Target, an acyl carrier protein from an unclassified Spiroplasma: MNILKELKTLIDTENIRVRVKNITPTTKFAESGIDSLDLVNLAMAIESKHGITIDDATLLSLKEKSVQDFIDVIEKQVAAKNK

Starting binder, a nanobody (VHH): QVQLQESGGGLVAAGGSLRLSCAASGNTSLIKIMGWYRQAPGKERELVASIFSDGGTSYADSVKGRFTISRDNAKNTVYLAMASLKPEDTAVYYCAAKLYRGGGGGYYYLRGGIYWGQGTQVTVSS

This is the structural model for those sequences.
């Protein structure tokens, strides 16, 4: 499971404009050019693929956080689902 | 499937105010987040304000304190109250919505589910 790769693929397929050359785990969403509707769109695609749910409060908070924080949320939810 | 219709744009003097409206119709109960984007000539489209179905809001730094997004659930309408307008706020303003795919949808992660209005022109004269 490579959530970073999935995220980068989705950014490409959804035609999301970013202001950084490379999306890395340390990239903050606020600095990347990824806006709130784009973040919701990306999250919902990943939710659908992995059969998980991320609540709206968590999604709203990620705008101020890093790509690694997003990955951590996804991986935690996938781990919880697979128990 | 929602349809979005913006209104309320126009010409206004710097320092003035406008209120934009975005009326939503169709499967509006599925709307997860709505937002206002703007695009000035020669610039990329940018999100200026958003509101989640639960009421959470977010703003671009360039409009904080001047713009307020709000929602009237009974009318399925989202508003953008714009105050202290500046010439750099001149743009076509677009309403957008992303639908919640909960329940039986099972929708794949393709580009579906972001809906756009046709846009309304806001022109701020100096």
């Amino acid at each position: 499971m490579n959530i970073l790769k999935e995220l980068k693929t989705l950014i490409d397929t959804e035609n999301i404009r970013v202001r950084v050359k490379n999306i890395t785990p340390t990239t903050k969403f606020a600095e990347s050019g990824i806006d709130s509707l784009d973040l919701v769109n990306l999250a919902m695609a990943i939710e659908s693929k992995h059969g998980i749910t991320i609540d709206d409060a968590t999604l709203l908070s990620l705008k101020e956080k890093s790509v690694q924080d997003f990955i951590d949320v996804i991986e935690k939810q996938v781990a919880a689902k697979n128990k | 499937q929602v349809q979005l219709q913006e209104s309320g744009g126009g010409l206004v003097a710097a320092g003035g105010s406008l209120r934009l409206s975005c009326a939503a119709s169709g499967n509006t109960s599925l709307i997860k987040i709505m937002g206002w984007y703007r695009q000035a000539p020669g610039k990329e489209r940018e999100l200026v304000a958003s509101i989640f179905s639960d009421g959470g809001t977010s703003y671009a730094d360039s409009v904080k304190g001047r713009f307020t997004i709000s929602r009237d659930n009974a009318k399925n309408t989202v508003y953008l109250a714009m105050a202290s307008l500046k010439p750099e706020d001149t743009a076509v303003y677009y309403c957008a919505a992303k639908l919640y795919r909960g329940g039986g949808g099972g929708y794949y992660y393709l580009r579906g589910g972001i809906y756009w209005g046709q846009g309304t022109q806001v022109t701020v004269s100096s």

Residues are numbered sequentially along each chain, not by an antibody scheme. Every structure and outcome described here is computed rather than measured.

The site is mostly helical. The target's Leu37, Val40, Met44, Leu59 and Leu60 form a nonpolar surface, flanked by the acids Asp35 and Asp56. The binder covers it with Lys32 and Ile33 of CDR1, Phe52 of CDR2, Lys98 and Arg101 of CDR3, and the framework residues Tyr37 and Leu47. Each design is made from, and compared with, the best one so far, called the template.

## Design 1: S50F, F52N, R111K

With S50F, F52N and R111K, predicted binding goes down sharply. In the template, the binder's Phe52 rests on the target's Val40, Asp56, Leu59 and Leu60, Ser50 grazes target Ser36 and Leu37, and Arg111 hydrogen-bonds to the backbone of target Thr13. The mutant has no reliable pose. Replacing a ring with a small polar amide plausibly costs packing, but the three effects cannot be separated.

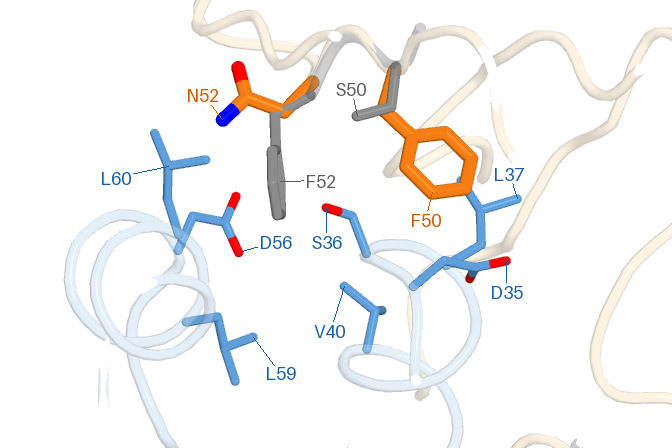
F52N and S50F laid onto the template's pose near target Ser36, Leu37, Val40 and Leu60, with old side chains gray, new ones orange and target residues blue. Throughout, dashed lines are the polar contacts of just the one model drawn; the text follows the consensus of the predictions, so the two can differ.

## Design 2: I33D, F52R, A97M

I33D, F52R and A97M leave the modelled hold on the target much looser, with no dependable placement. The binder's Ile33 normally lies against target Ser36, Leu37 and Val40, while Ala97 only brushes Leu37. Charges at positions 33 and 52 would have to shed water to enter nonpolar surroundings, a likely penalty, though Met97 may contribute. The starting binder remains the template.

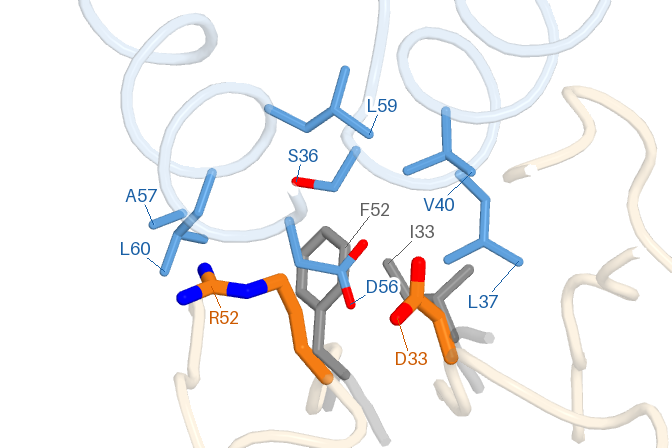
F52R and I33D laid onto the template's pose, with target Leu37, Val40, Leu59 and Leu60.

## Design 3: G56R, Y100R, L110G

Where G56R, Y100R and L110G are made, predicted affinity climbs. The binder's Gly56 scarcely reaches target Leu60, whereas Arg56 packs against both Ala57 and Leu60. Binder positions 100 and 110 stay in glancing contact with target Met44 and Glu14, respectively, and Arg101 loses its hydrogen bond to the Met44 backbone. The added packing may explain the gain, although it is not tested alone. This design becomes the template.

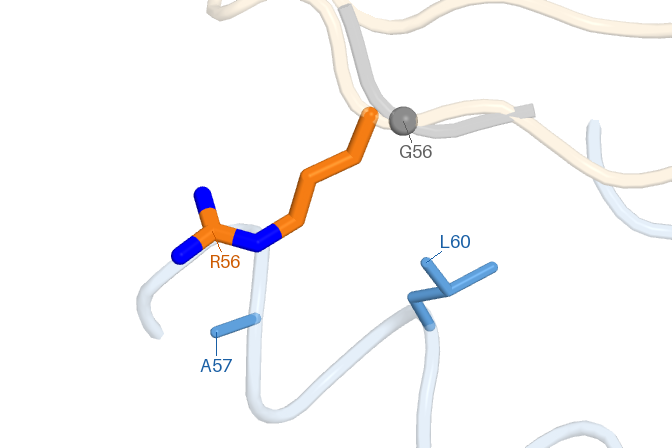
G56R beside target Ala57 and Leu60.

## Design 4: G112A

With G112A, predicted binding stays about where it was. The backbone of the binder's Gly112 hydrogen-bonds to target Asn41, but Ala112 makes no lasting contact. Nearby, the binder's Ile114 shifts from target Leu37 to Asn41. The hydrogen bond appears dispensable or compensated, and the template is kept.

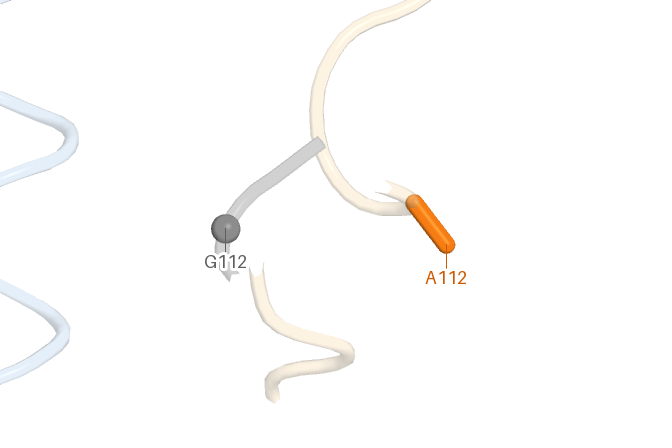
G112A, with the old binder laid onto the new pose and no target residue close enough to draw.

## Design 5: R100K, Y108K, Y109R

R100K, Y108K and Y109R leave the modelled hold essentially as it was. The binder's Lys100 skims target Met44 just as arginine does, and position 108 has no stable contact in either form. Arg109 gives up the tyrosine's packing on target Ala45. These CDR3 positions seem peripheral, where charged side chains can remain in water. The template is unchanged.

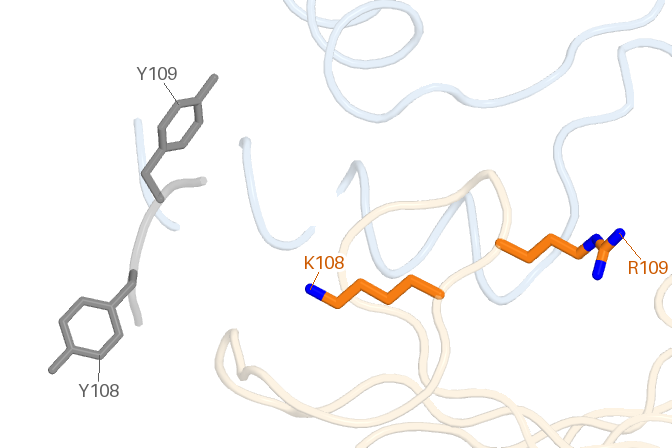
Y109R and Y108K, with the old binder laid onto the new pose and no target residue near enough to show.

## Design 6: G35E, Y109G, I114E

Where G35E, Y109G and I114E are made, predicted affinity falls steeply, and no convincing complex emerges. In the template, the binder's Gly35 lies at the edge of target Leu37, Ile114 packs on that leucine, and Tyr109 meets target Ala45. Two new carboxylates near Leu37 and its acidic neighbors Asp35 and Asp38 could bring both crowding and repulsion. None of the mutations is kept.

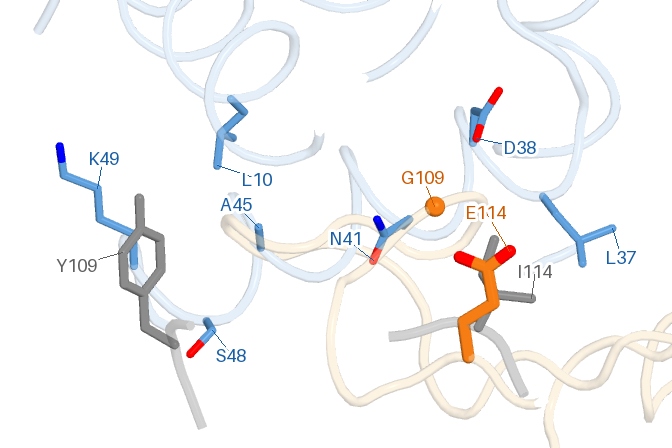
Y109G and I114E laid onto the template's pose, with target Leu37, Asp38, Asn41 and Ala45.

## Design 7: I33V

With I33V, predicted binding goes down. The binder's Val33 still meets target Leu37 and Val40 but no longer packs against Ser36. Valine is isoleucine less one methylene group, so the loss suggests that a close fit matters here as well as nonpolar character. Ile33 stays.

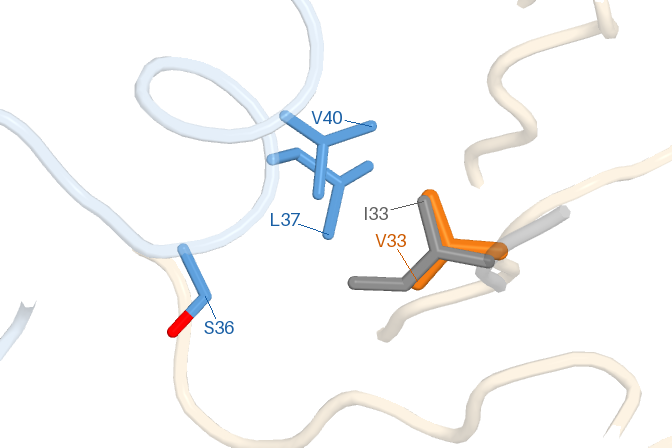
I33V against target Ser36, Leu37 and Val40.

## Design 8: S50P, Y109F, G112L

S50P, Y109F and G112L leave the modelled hold looser. The binder's Pro50 settles against target Ser36, and Phe109 reaches target Leu10 and Glu14 in addition to Ala45. However, Leu112 lacks the glycine's backbone hydrogen bond to target Asn41, and the binder's Leu47 comes off target Leu37. That hydrogen bond is lost harmlessly in design 4, so disturbed packing around Leu37 is a likelier cause. The template stands.

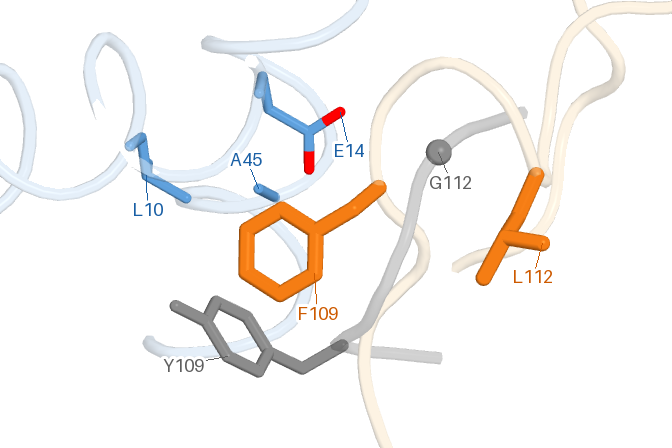
Y109F and G112L, with the old binder laid onto the new pose, near target Leu10, Glu14 and Ala45.

## Design 9: D54S, K98Q, Y109K

Where D54S, K98Q and Y109K are made, predicted affinity rises. The binder's Asp54 sits close to the like charge of target Asp56, and Ser54 replaces that repulsion with a hydrogen bond. Gln98 keeps the lysine's packing on target Asn41 and Met44 but not its hydrogen bond, while Lys109 leaves target Ala45.

Elsewhere, the binder's Arg101 gains a salt bridge to target Glu14, Phe52 picks up target Leu59, and Arg56 packs on target Asp56. The binder's Lys32 loses target Val40, and its Glu44 loses the salt bridge to target Arg17. Relief of repulsion is an attractive explanation, but the credit belongs to the set, which becomes the template.

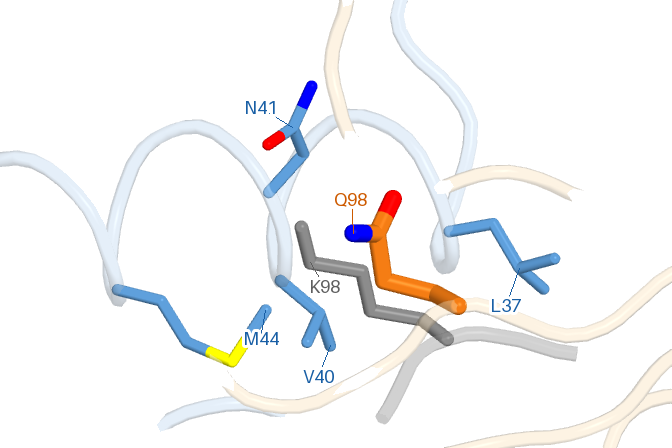
K98Q among target Leu37, Val40, Asn41 and Met44.

## Design 10: R100Y

With R100Y, predicted binding drops sharply, and the binder finds no trustworthy pose. Its Arg100 makes only marginal contact with target Met44, and the starting binder accommodates tyrosine here, so the contacts do not explain the result. The effect may depend on the mutations acquired since. Arg100 is retained.

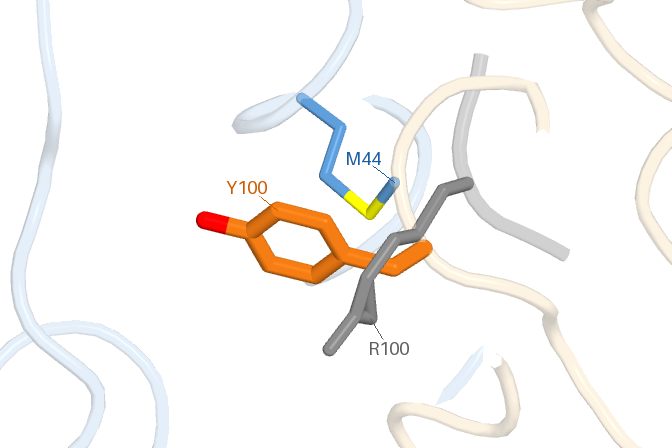
R100Y next to target Met44.

## Design 11: R101Q

R101Q leaves the modelled hold far looser. The binder's Arg101 forms a salt bridge with target Glu14, hydrogen-bonds to Asn41, and packs on Met44 and Ala45. Glutamine is shorter and neutral, so it cannot supply the salt bridge, and the mutant cannot be placed with confidence. The template keeps arginine.

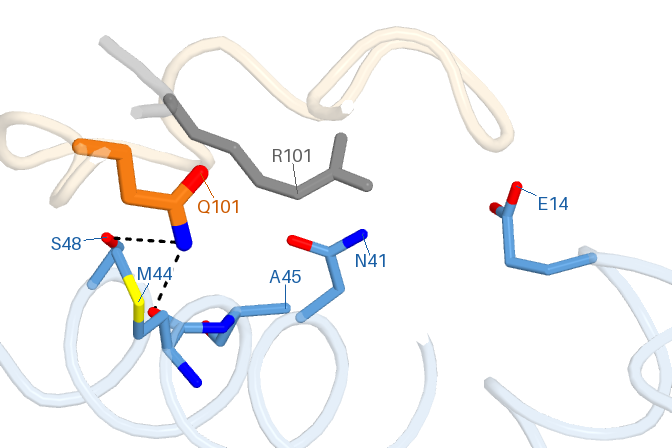
R101Q with target Glu14, Asn41, Met44 and Ala45.

## Design 12: R101F

Where R101F is made, predicted affinity slips. The binder's Phe101 merely grazes target Met44 and has no polar group for Glu14 or Asn41. A salt bridge from binder Glu44 to target Arg17 and a backbone hydrogen bond from binder Tyr59 to target Lys63 appear, but seem insufficient to compensate. The mutation is dropped.

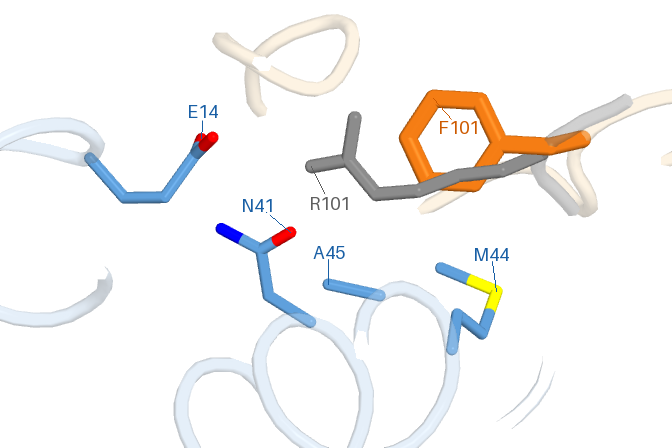
R101F near target Glu14, Asn41, Met44 and Ala45.

## Design 13: R101H

With R101H, predicted binding goes down. The binder's His101 rests on target Ser48 and reproduces none of the arginine's interactions. Taken together, the substitutions suggest that this position needs a long, positively charged side chain, although the contacts do not show why rings fare better than glutamine. Arg101 stays.

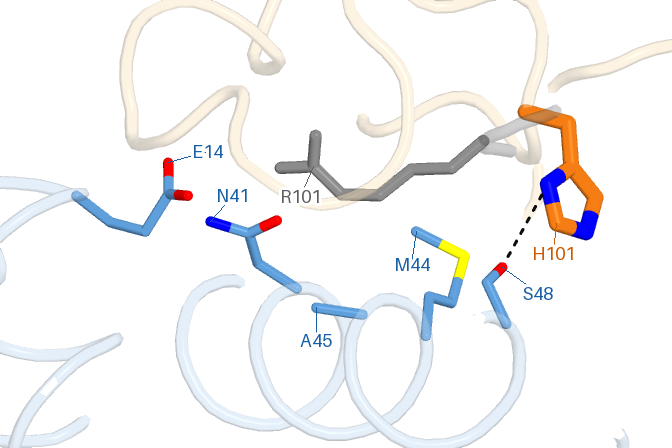
R101H with target Glu14, Asn41, Met44 and Ser48.

## Design 14: R56L

R56L leaves the modelled hold much tighter. The binder's Arg56 packs on target Asp56, Ala57 and Leu60, whereas Leu56 keeps only Asp56 and Ala57, so added contact cannot explain the gain. The arginine forms no salt bridge here, and leucine may provide similar packing without the cost of partly burying a charge. This design becomes the template.

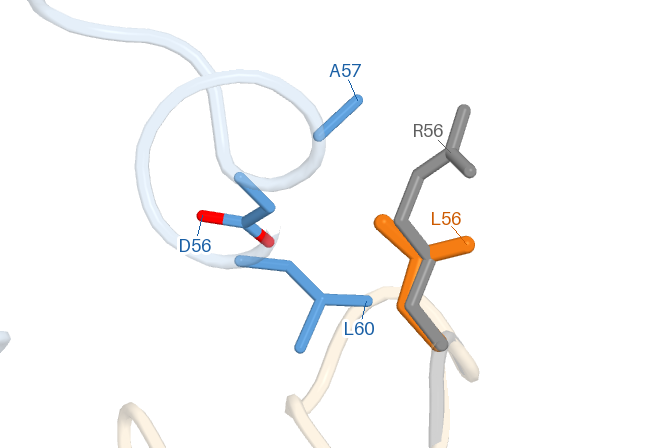
R56L beside target Asp56, Ala57 and Leu60.

## Design 15: F52H

Where F52H is made, predicted affinity plunges, and no credible pose remains. The binder's Phe52 spans target Val40, Asp56, Leu59 and Leu60. Histidine keeps a flat ring, but a smaller and more polar one that probably suits this largely nonpolar patch poorly. This single mutation supports the suspicion raised by designs 1 and 2, and Phe52 is kept.

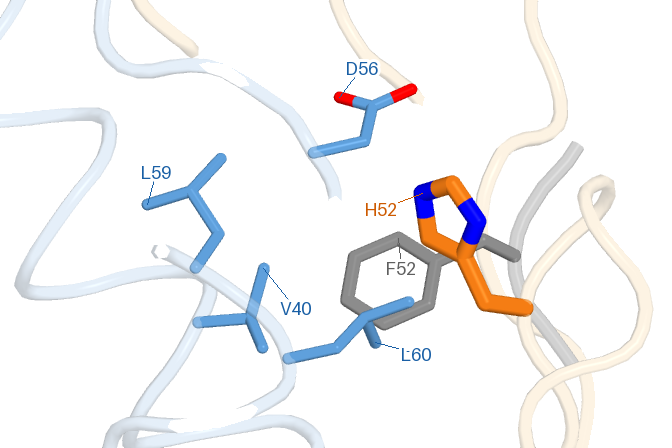
F52H with target Val40, Asp56, Leu59 and Leu60.

## Design 16: S58Y

With S58Y, predicted binding weakens. The binder's Ser58 hydrogen-bonds to target Lys63, and Tyr58 trades that bond for packing on Leu60 and Lys63. New hydrogen bonds join the binder's Arg45 backbone to target Arg17 and its Ser50 to target Ser36. Even so, the small hydroxyl side chain appears to suit this edge better, and the template stands.

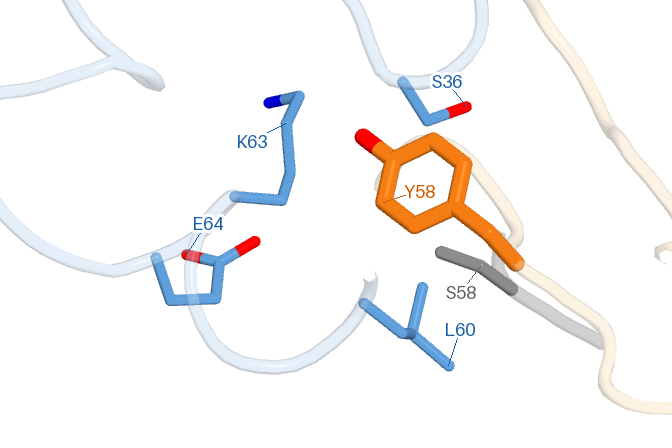
S58Y near target Leu60, Lys63 and Glu64.

## Design 17: L56V, G112H, G113D

L56V, G112H and G113D leave the modelled hold far looser. The binder's Val56 contacts target Leu60 instead of Asp56 and Ala57, and Ser58 also settles on Leu60. Both glycines have only slight contact with the target; His112 now packs on and hydrogen-bonds to target Glu14, while Asp113 finds no steady partner. Losing the leucine's fit, stiffening CDR3 or adding an acid could each outweigh the new bonds. The template is unchanged.

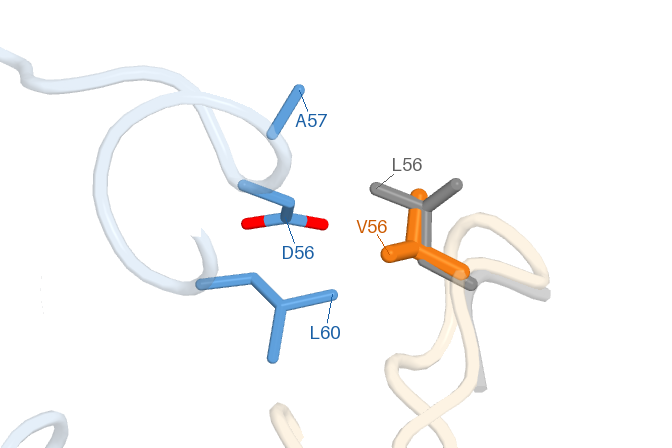
L56V with target Asp56, Ala57 and Leu60.

## Design 18: I114K

Where I114K is made, predicted affinity climbs. Like isoleucine, the binder's Lys114 packs on target Leu37, and its amino group adds a salt bridge to Asp38. Lysine thus seems to suit both the nonpolar residue and the acid beside it. The binder's Gln98 also gains packing on target Leu37 and a hydrogen bond to Asn41, and its Glu44 pairs again with target Arg17. The mutation is kept.

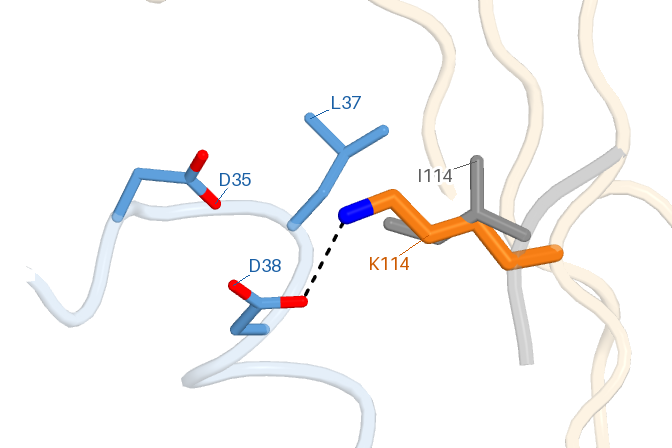
I114K beside target Asp35, Leu37 and Asp38.

## What the target wants

Design 18 is the best overall, with a confidently modelled interface and predicted binding far stronger than at the start. It carries D54S, G56L, K98Q, Y100R, Y109K, L110G and I114K.

Final binder: QVQLQESGGGLVAAGGSLRLSCAASGNTSLIKIMGWYRQAPGKERELVASIFSSGLTSYADSVKGRFTISRDNAKNTVYLAMASLKPEDTAVYYCAAQLRRGGGGGYYKGRGGKYWGQGTQVTVSS

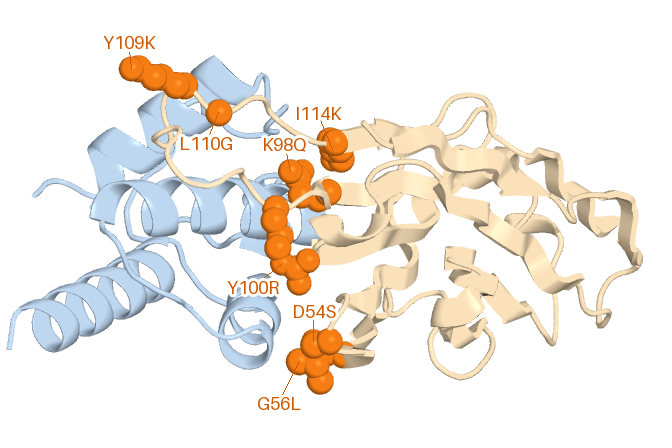
The final complex, with the target pale blue, the binder pale orange and side chains that differ from the start as orange spheres.

The predictions favor a closely fitted nonpolar center. On the binder, this means phenylalanine at 52 over target Val40, Leu59 and Leu60, isoleucine at 33 over target Leu37 and Val40, and leucine at 56 against target Asp56 and Ala57.

Around that center, they favor long basic side chains that reach the target's acids: Arg101 to Glu14, Lys114 to Asp38 and, though untested by mutation, Lys32 to Asp56. Small hydroxyl side chains complete the rim, with binder Ser54 bonding to target Asp56 and Ser58 to Lys63. Binder position 100 prefers arginine to tyrosine in the later context, for reasons the contacts leave open, while 108 and 109 appear more tolerant.

The predictions disfavor polar replacements for the binder's Phe52, shortening Ile33, a bulky ring at 58 and every tested substitute for Arg101. Adding acids near the target's own also looks unfavorable, although that evidence comes only from combined mutations.